# Fitting a helical minibinder to a protein tyrosine phosphatase

The chosen site on this protein-tyrosine-phosphatase from Deinococcaceae posed a problem of mixed chemistry. Its loops presented tryptophan, tyrosine and leucine side chains close to aspartates and arginines. A binder had to cover the nonpolar surfaces without leaving the neighbouring polar groups stripped of water and short of partners.

Target sequence: MKVLTVCLGNICRSPLAEVLVRKAFQDAGIEATVDSAGTGDWHLGELPDPRARKVAADHGIALTHPARQLSAQDFSDFDHILVMDEQNLRTVKKLQPTTSKARVKMIRDFDPLGKGAVPDPYYGTDEDFQVVWTMLERAANGFAASVAEQQTVQL

Starting binder, 83 residues: MEEVRRALREVRRNPNPKTFARLMQELDNYAHAYDHELYFILKKQRDQYFAYIGAPPGSEERRRQERELLRDLERLIRRRLGL

The two are predicted to dock like this:
């Protein structure tokens, strides 16, 4: 199972989504590779936002890899691409080759409290990053549960 | 475009961190959709925004940075978006 989380800049939302999806799969006993990327090129090579790093660190998780841009190879390398908002969704689907079988969905399609976007916290406060963490934690756990259910149904 | 115009109107009526944050976000959204170069030009205004919200509330420095940010954003928006 290979999962890519995607937002605009790959410094706020998708790094948090990456580690929360990885944790959810570990907790469910599902082997997976998880990575993240951005649709834009504005933050390439930067570490995740200090506020994102702080909220993850408060939960014992380090965010360590630099921002990178989504590439055509990602559509071949990953089984699932989870985006943060409708603009991300439109951009990723426009870039997806017709030969790609990667499934592209908004990550909050799996949020038990309701579908929608994960808001971009970039111009917000530390509290906005905590809200994003909570949303992504719910959605990541919901995604892992859906994968586990699919594996069971095929028996 | 209409989202930027509305957000600018809100900043003019009630300049504060929330109204400026909305305008900065709408400018980034516009740049992402329609004007890639604008995103890089906005780097100066992003730096100004964070200097503004980092200044002590009620200080002269905060008021000065607020005025400079609004002035520079209005100029940029007029030249780039025609608003």
């Amino acid at each position: 199972m290979k999962v890519l989380t995607v937002c605009l800049g790959n410094i706020c939302r998708s790094p948090l989504a990456e580690v929360l999806v990885r944790k959810a799969f570990q907790d469910a006993g599902i082997e997976a590779t998880v990575d993240s990327a951005g649709t834009g090129d504005w933050h390439l090579g930067e570490l995740p936002d200090p506020r994102a790093r702080k909220v993850a660190a408060d939960h014992g998780i380090a965010l360590t890899h630099p921002a990178r841009q989504l590439s055509a190879q990602d559509f071949s390398d990953f089984d699932h691409i989870l985006v943060m908002d409708e603009q991300n969704l439109r951009t990723v689907k426009k870039l997806q080759p017709t030969t790609s079988k990667a499934r592209v969905k908004m990550i909050r399609d799996f949020d038990p409290l309701g579908k929608g976007a994960v808001p971009d916290p970039y111009y917000g406060t530390d509290e906005d990053f905590q809200v994003v963490w909570t949303m992504l934690e719910r959605a990541a756990n919901g995604f892992a549960a859906s994968v586990a259910e699919q594996q069971t149904v095929q028996l | 475009m209409e989202e930027v115009r509305r957000a600018l109107r809100e900043v003019r009526r009630n300049p504060n961190p929330k109204t400026f944050a909305r305008l900065m976000q709408e400018l980034d959204n516009y740049a992402h959709a329609y004007d890639h170069e604008l995103y890089f030009i906005l780097k100066k205004q992003r730096d100004q925004y964070f200097a503004y919200i980092g200044a002590p509330p009620g200080s002269e420095e905060r008021r000065r940075q607020e005025r400079e940010l609004l002035r520079d954003l209005e100029r940029l928006i007029r030249r780039r978006l025609g608003l």

Every structure described here was modelled, and every effect on binding came from a computed assessment of the interface, not an experiment.

In the starting model, the binder's second and third helices faced the target. Binder M24, Q25, D28, R46, Y49 and F50 gathered around target Y123, while binder H32, H36, Y39 and F40 lay against target W42. Each new design was made by mutating the running best, initially this starting binder.

## 1. Q25→K and R46→K

The complex with the binder bearing Q25→K and R46→K was predicted to be looser than with the running best. Both original residues had packed against target Y123, and R46 had also hydrogen-bonded to it. Lysine lacks the flat amide or guanidinium group that can lie against a ring, which may have mattered. However, the design had no reliable bound model, and neither mutation could be blamed individually. Both were discarded.

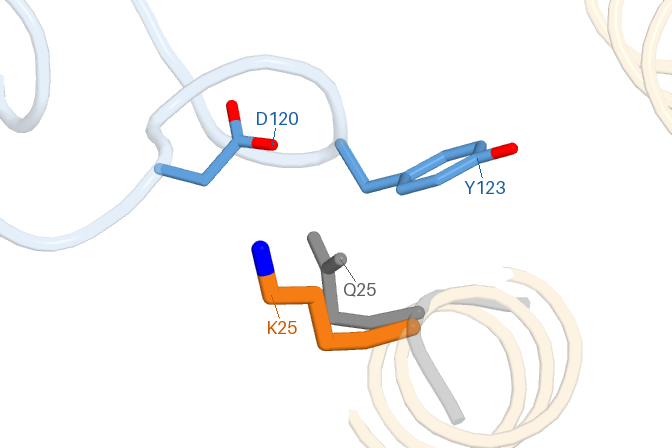
Q25→K overlaid on the earlier pose near target D120 and Y123, with the old side chain gray, the new one orange and target residues blue. Throughout, dashed lines are the polar contacts of just the one model drawn; the discussion ignores those that don't recur across predictions.

## 2. M24→E

Grafting M24→E onto the running best loosened its predicted grip on the target. The methionine, on the second helix, had rested against target Y123. No dependable pose emerged for the glutamate, but a strongly hydrated carboxylate was plausibly a poor substitute for a flexible, nonpolar side chain beside an aromatic ring. Methionine stayed.

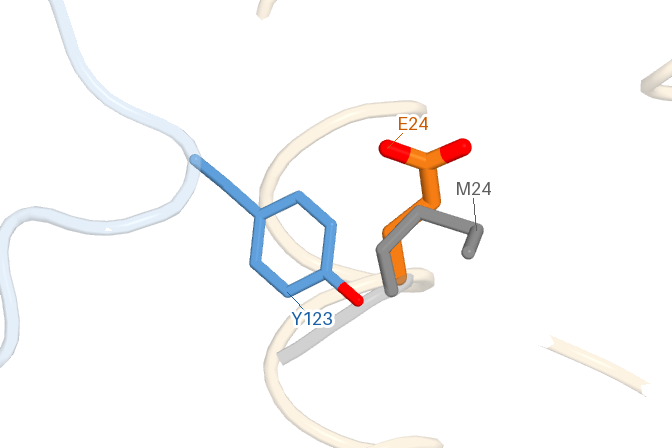
M24→E overlaid on the earlier pose beside target Y123.

## 3. A33→E

The binder was altered by A33→E, and its modelled grip was thereby tightened. Alanine, on the second helix, had only grazed target Q87. The longer glutamate reached target R90 and formed a salt bridge. Its charge thus had a complementary partner, which probably explained the gain. This design became the running best.

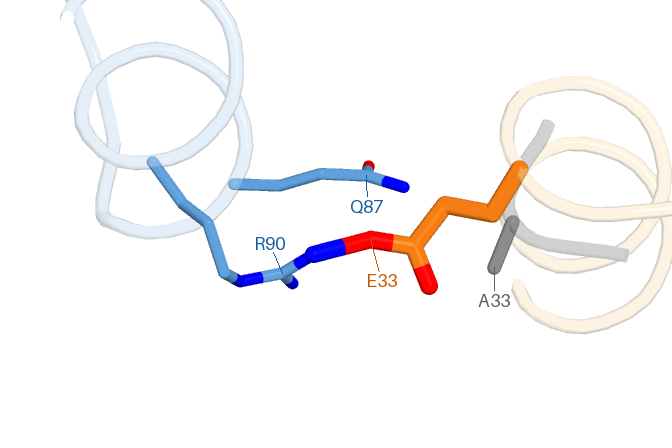
A33→E with target Q87 and R90.

## 4. N29→Y, H32→T and E33→L

The complex with the binder bearing N29→Y, H32→T and E33→L was predicted to be far looser than with the running best. Binder N29 had packed on target Q87 and made a backbone hydrogen bond with it, while H32 had lain against target L8, T39 and W42. Leucine could not preserve the salt bridge from E33 to target R90, and threonine offered less surface than histidine. With no trustworthy pose, the loss could not be apportioned, and the set was dropped.

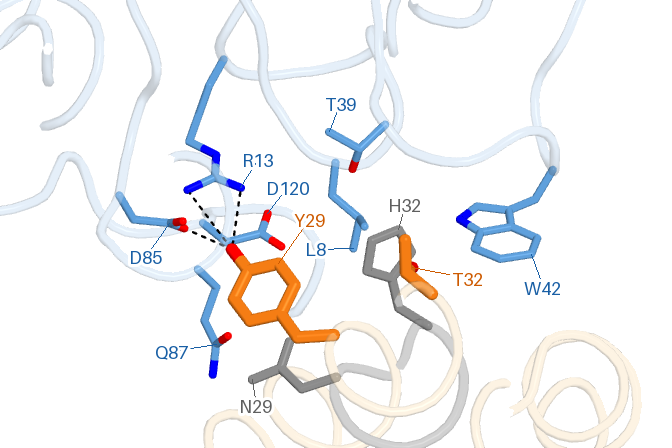
H32→T and N29→Y among target L8, R13, T39, W42, D85 and Q87.

## 5. Y39→L

Grafting Y39→L onto the running best greatly loosened its computed grip. This third-helix tyrosine had packed against target W42 and hydrogen-bonded to target H43. The variant could not be placed with confidence, but leucine has neither an aromatic face nor a hydroxyl, so hydrophobicity alone appeared insufficient. Tyrosine was retained.

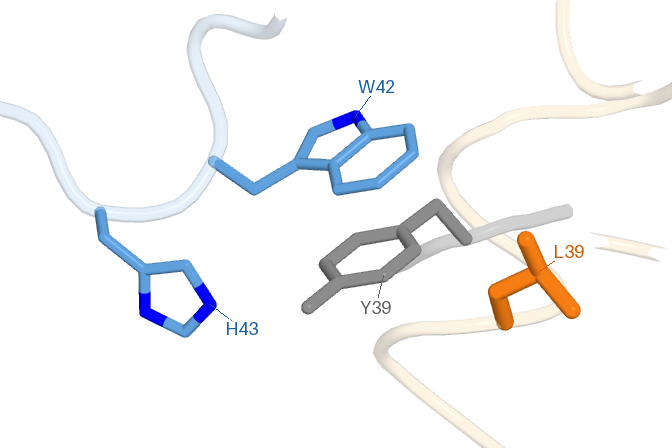
Y39→L overlaid on the earlier pose near target W42 and H43.

## 6. N29→Y

The binder was altered by N29→Y alone, and its predicted grip was thereby tightened. Asparagine had engaged only target Q87. Tyrosine still packed there, but also reached target L8 and hydrogen-bonded to target R13 and D85. Its ring could cover nonpolar surface while its hydroxyl, both a donor and an acceptor, suited the charged groups beyond.

The mutation was carried forward. Its effect in isolation suggested that the loss in design 4 had arisen from the accompanying mutations or from the combination.

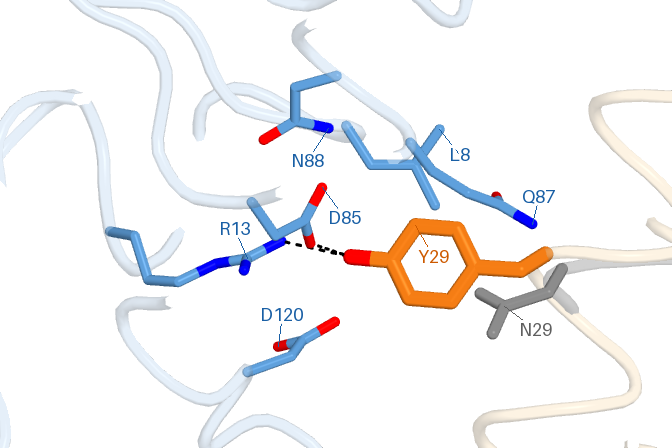
N29→Y with target L8, R13, D85 and Q87.

## 7. F50→Y

The complex with the binder bearing F50→Y was expected to be much looser than with the running best. The phenylalanine, on the third helix, had packed against target Y122 and Y123. The added hydroxyl may have crowded these rings or been buried without a partner, although no reliable pose was available to test either idea. Phenylalanine remained.

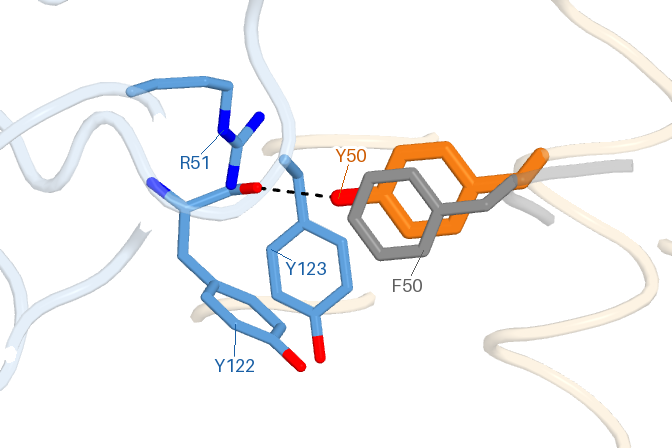
F50→Y near target R51, Y122 and Y123.

## 8. H32→F and Y34→E

Grafting H32→F and Y34→E onto the running best improved its predicted grip. Phenylalanine kept the histidine's contacts with target L8, T39 and W42 and extended them to G40 and T91. A larger, less polar ring plausibly filled this patch better. Binder position 34 made no persistent target contact before or after, so F32 was the likelier contributor, though it was not tested alone. Both mutations were kept.

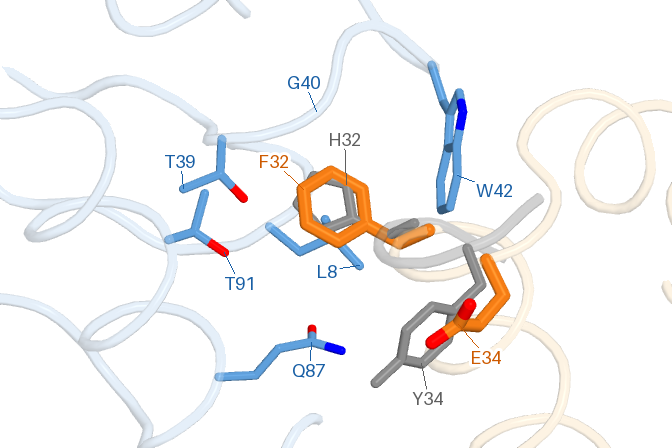
The H32→F and Y34→E design, with target L8, T39, G40, W42 and T91.

## 9. D28→L

The binder was altered by D28→L, and its modelled grip was thereby greatly loosened. The aspartate, on the second helix, had both packed against target Y123 and hydrogen-bonded to it. A carboxylate is a good acceptor for a tyrosine hydroxyl, whereas leucine offers no such group. Losing that bond was a reasonable explanation, although the variant had no credible pose. Aspartate stayed.

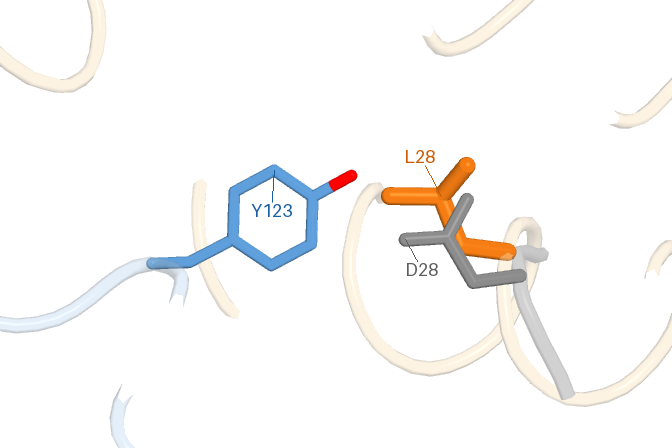
D28→L overlaid on the earlier pose beside target Y123.

## 10. E33→D and F50→I

The complex with the binder bearing E33→D and F50→I was predicted to be far looser than with the running best. By now binder E33 packed on and hydrogen-bonded to target Q87, besides pairing with R90. Aspartate preserved the charge but shortened the reach, while isoleucine removed the ring that had lain against target Y122 and Y123. The pose was uncertain and either mutation could have been responsible. Neither was kept.

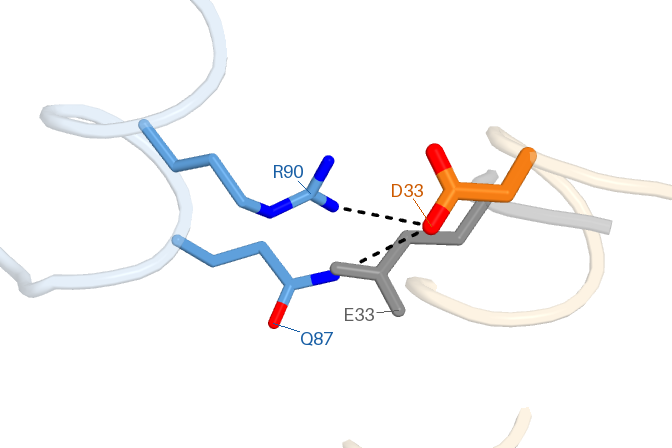
E33→D near target Q87 and R90.

## 11. Q25→N

Grafting Q25→N onto the running best left its computed grip essentially unchanged. Glutamine had hydrogen-bonded to the backbone of target D120, whereas the shorter asparagine only brushed D120 and Y123. Meanwhile binder Y29 gained a hydrogen bond to D120, perhaps offsetting the loss. The running best kept its glutamine.

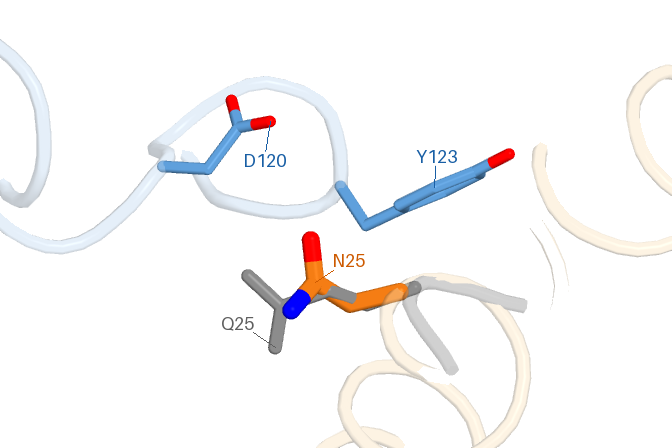
Q25→N with target D120 and Y123.

## 12. F32→Y, R46→D and Y49→H

The binder was altered by F32→Y, R46→D and Y49→H, and its predicted grip was thereby greatly loosened. Locally, little seemed lost. Binder Y32 kept the phenylalanine's packing and added a hydrogen bond to the backbone of target T39. Binder H49, like the tyrosine before it, packed on target Y123 and bonded to its backbone. At position 46, packing and hydrogen bonding moved from target Y123 to Y122.

Elsewhere, binder K43 gained a hydrogen bond to target Y123, and binder Q25 packed on target D120. However, binder E33 lost its hydrogen bond to target Q87 and its salt bridge to R90, and binder D28 came close to the like-charged D120. These electrostatic costs may have outweighed the new contacts, but could not be traced to one mutation. The set was discarded.

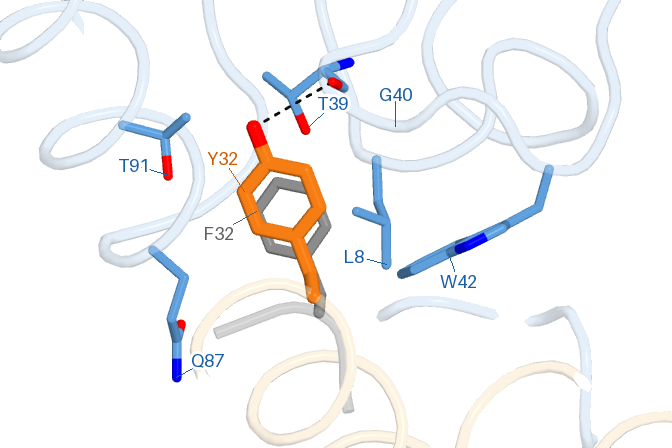
F32→Y among target L8, T39, G40, W42 and T91.

## 13. Y39→L

The complex with the binder bearing Y39→L, now in a background containing Y29, F32 and E34, was predicted to be much looser than with the running best. This time a pose was available. Leucine still packed on target W42, but the hydrogen bond to target H43 was gone, and binder H36 lost its packing and hydrogen bond with W42. Tyrosine therefore seemed to support neighbouring contacts as well as its own, and it was retained.

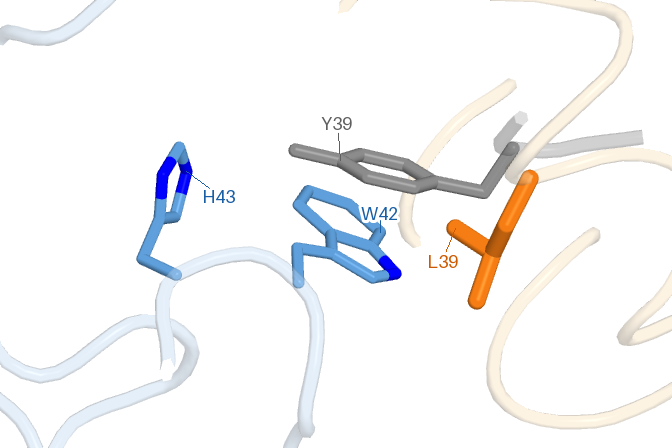
Y39→L with target W42 and H43.

## 14. E10→A, K18→R and F40→Y

Grafting E10→A, K18→R and F40→Y onto the running best improved its modelled grip. On the third helix, F40 had only skimmed target W42, whereas Y40 packed against it. Binder A21 also settled against target Y123. Binder positions 10 and 18 had no lasting target contact in either form. Closer aromatic packing was a plausible source of the gain, although indirect effects of the other mutations could not be excluded. All were carried forward.

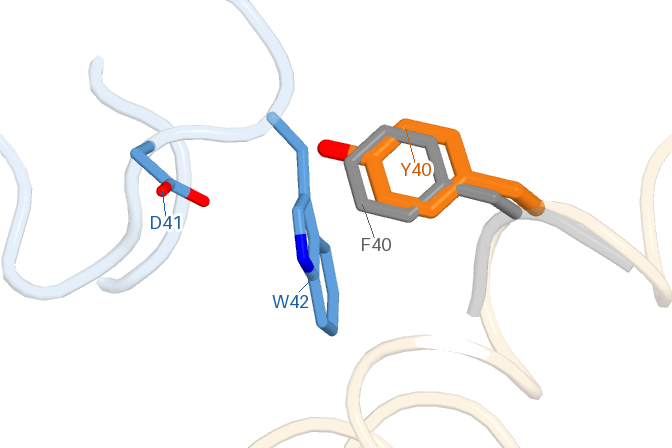
F40→Y beside target D41 and W42.

## 15. A21→G, P56→K and E74→S

The binder was altered by A21→G, P56→K and E74→S, and its predicted grip was thereby kept about as it was. Without alanine's methyl group, binder position 21 made only glancing contact with target Y123, suggesting that this packing was of minor value. Position 56, in a loop, and position 74, on the fourth helix, made no consistent target contact before or after. The running best stood.

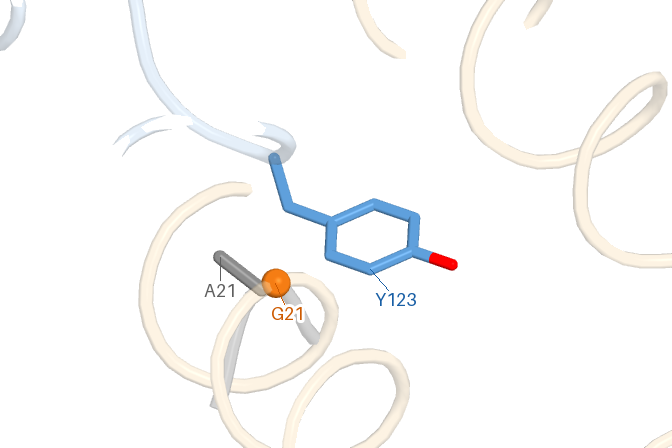
A21→G beside target Y123.

## 16. Y39→S

The complex with the binder bearing Y39→S was expected to be far looser than with the running best. Serine still touched target W42 but made no hydrogen bond to H43, and binder A31 and Y40 both lost their packing on W42. Together with the leucine designs, this suggested that neither a short hydroxyl side chain nor an aliphatic one could replace tyrosine's combination of ring and reach. The mutation was dropped.

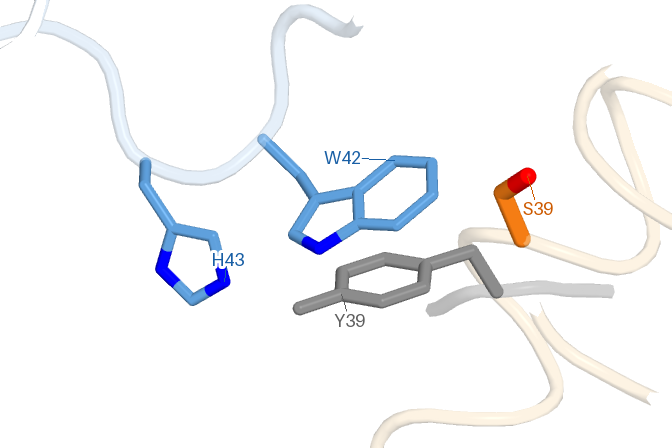
Y39→S with target W42 and H43.

## What the predictions favored

The overall best was design 14, carrying E10→A, K18→R, N29→Y, H32→F, A33→E, Y34→E and F40→Y. Its interface was modelled with confidence, and it was predicted to bind far better than the starting binder.

Final sequence: MEEVRRALRAVRRNPNPRTFARLMQELDYYAFEEDHELYYILKKQRDQYFAYIGAPPGSEERRRQERELLRDLERLIRRRLGL

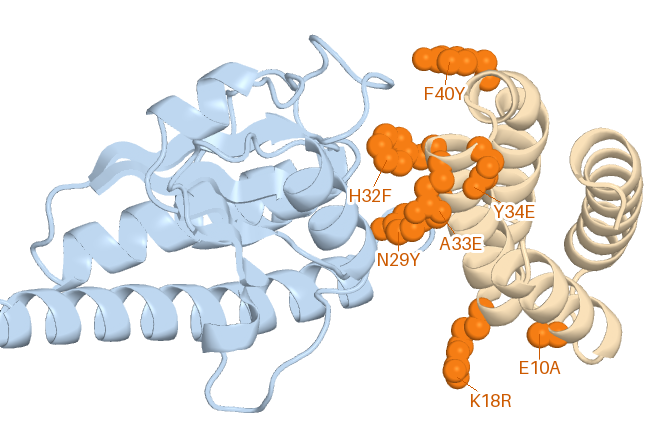
The whole final complex, with the target pale blue, the binder pale orange and side chains that differ from the start as orange spheres.

Around target Y123, the predictions favored nonpolar packing from binder M24 and F50, with a hydrogen-bonding carboxylate at D28. Binder R46 and Y49 also lined this patch, but were never varied alone. Around target W42, the preference was for aromatic rings, most clearly binder Y39 with its bond to target H43. Binder F32 and Y40 fitted that pattern, though each arrived with other mutations. At the charged part of the site, long side chains with matched tips were favored: binder Y29 for target R13 and D85, and binder E33 for target R90.

The predictions disfavored a charge at binder position 24, leucine at 28, an added hydroxyl at 50 and loss of the tyrosine at 39. Combinations that shortened or removed the glutamate at 33, or disturbed its salt bridge, also fared badly. The favored binder covered the target's exposed rings while keeping partners within reach of its polar groups.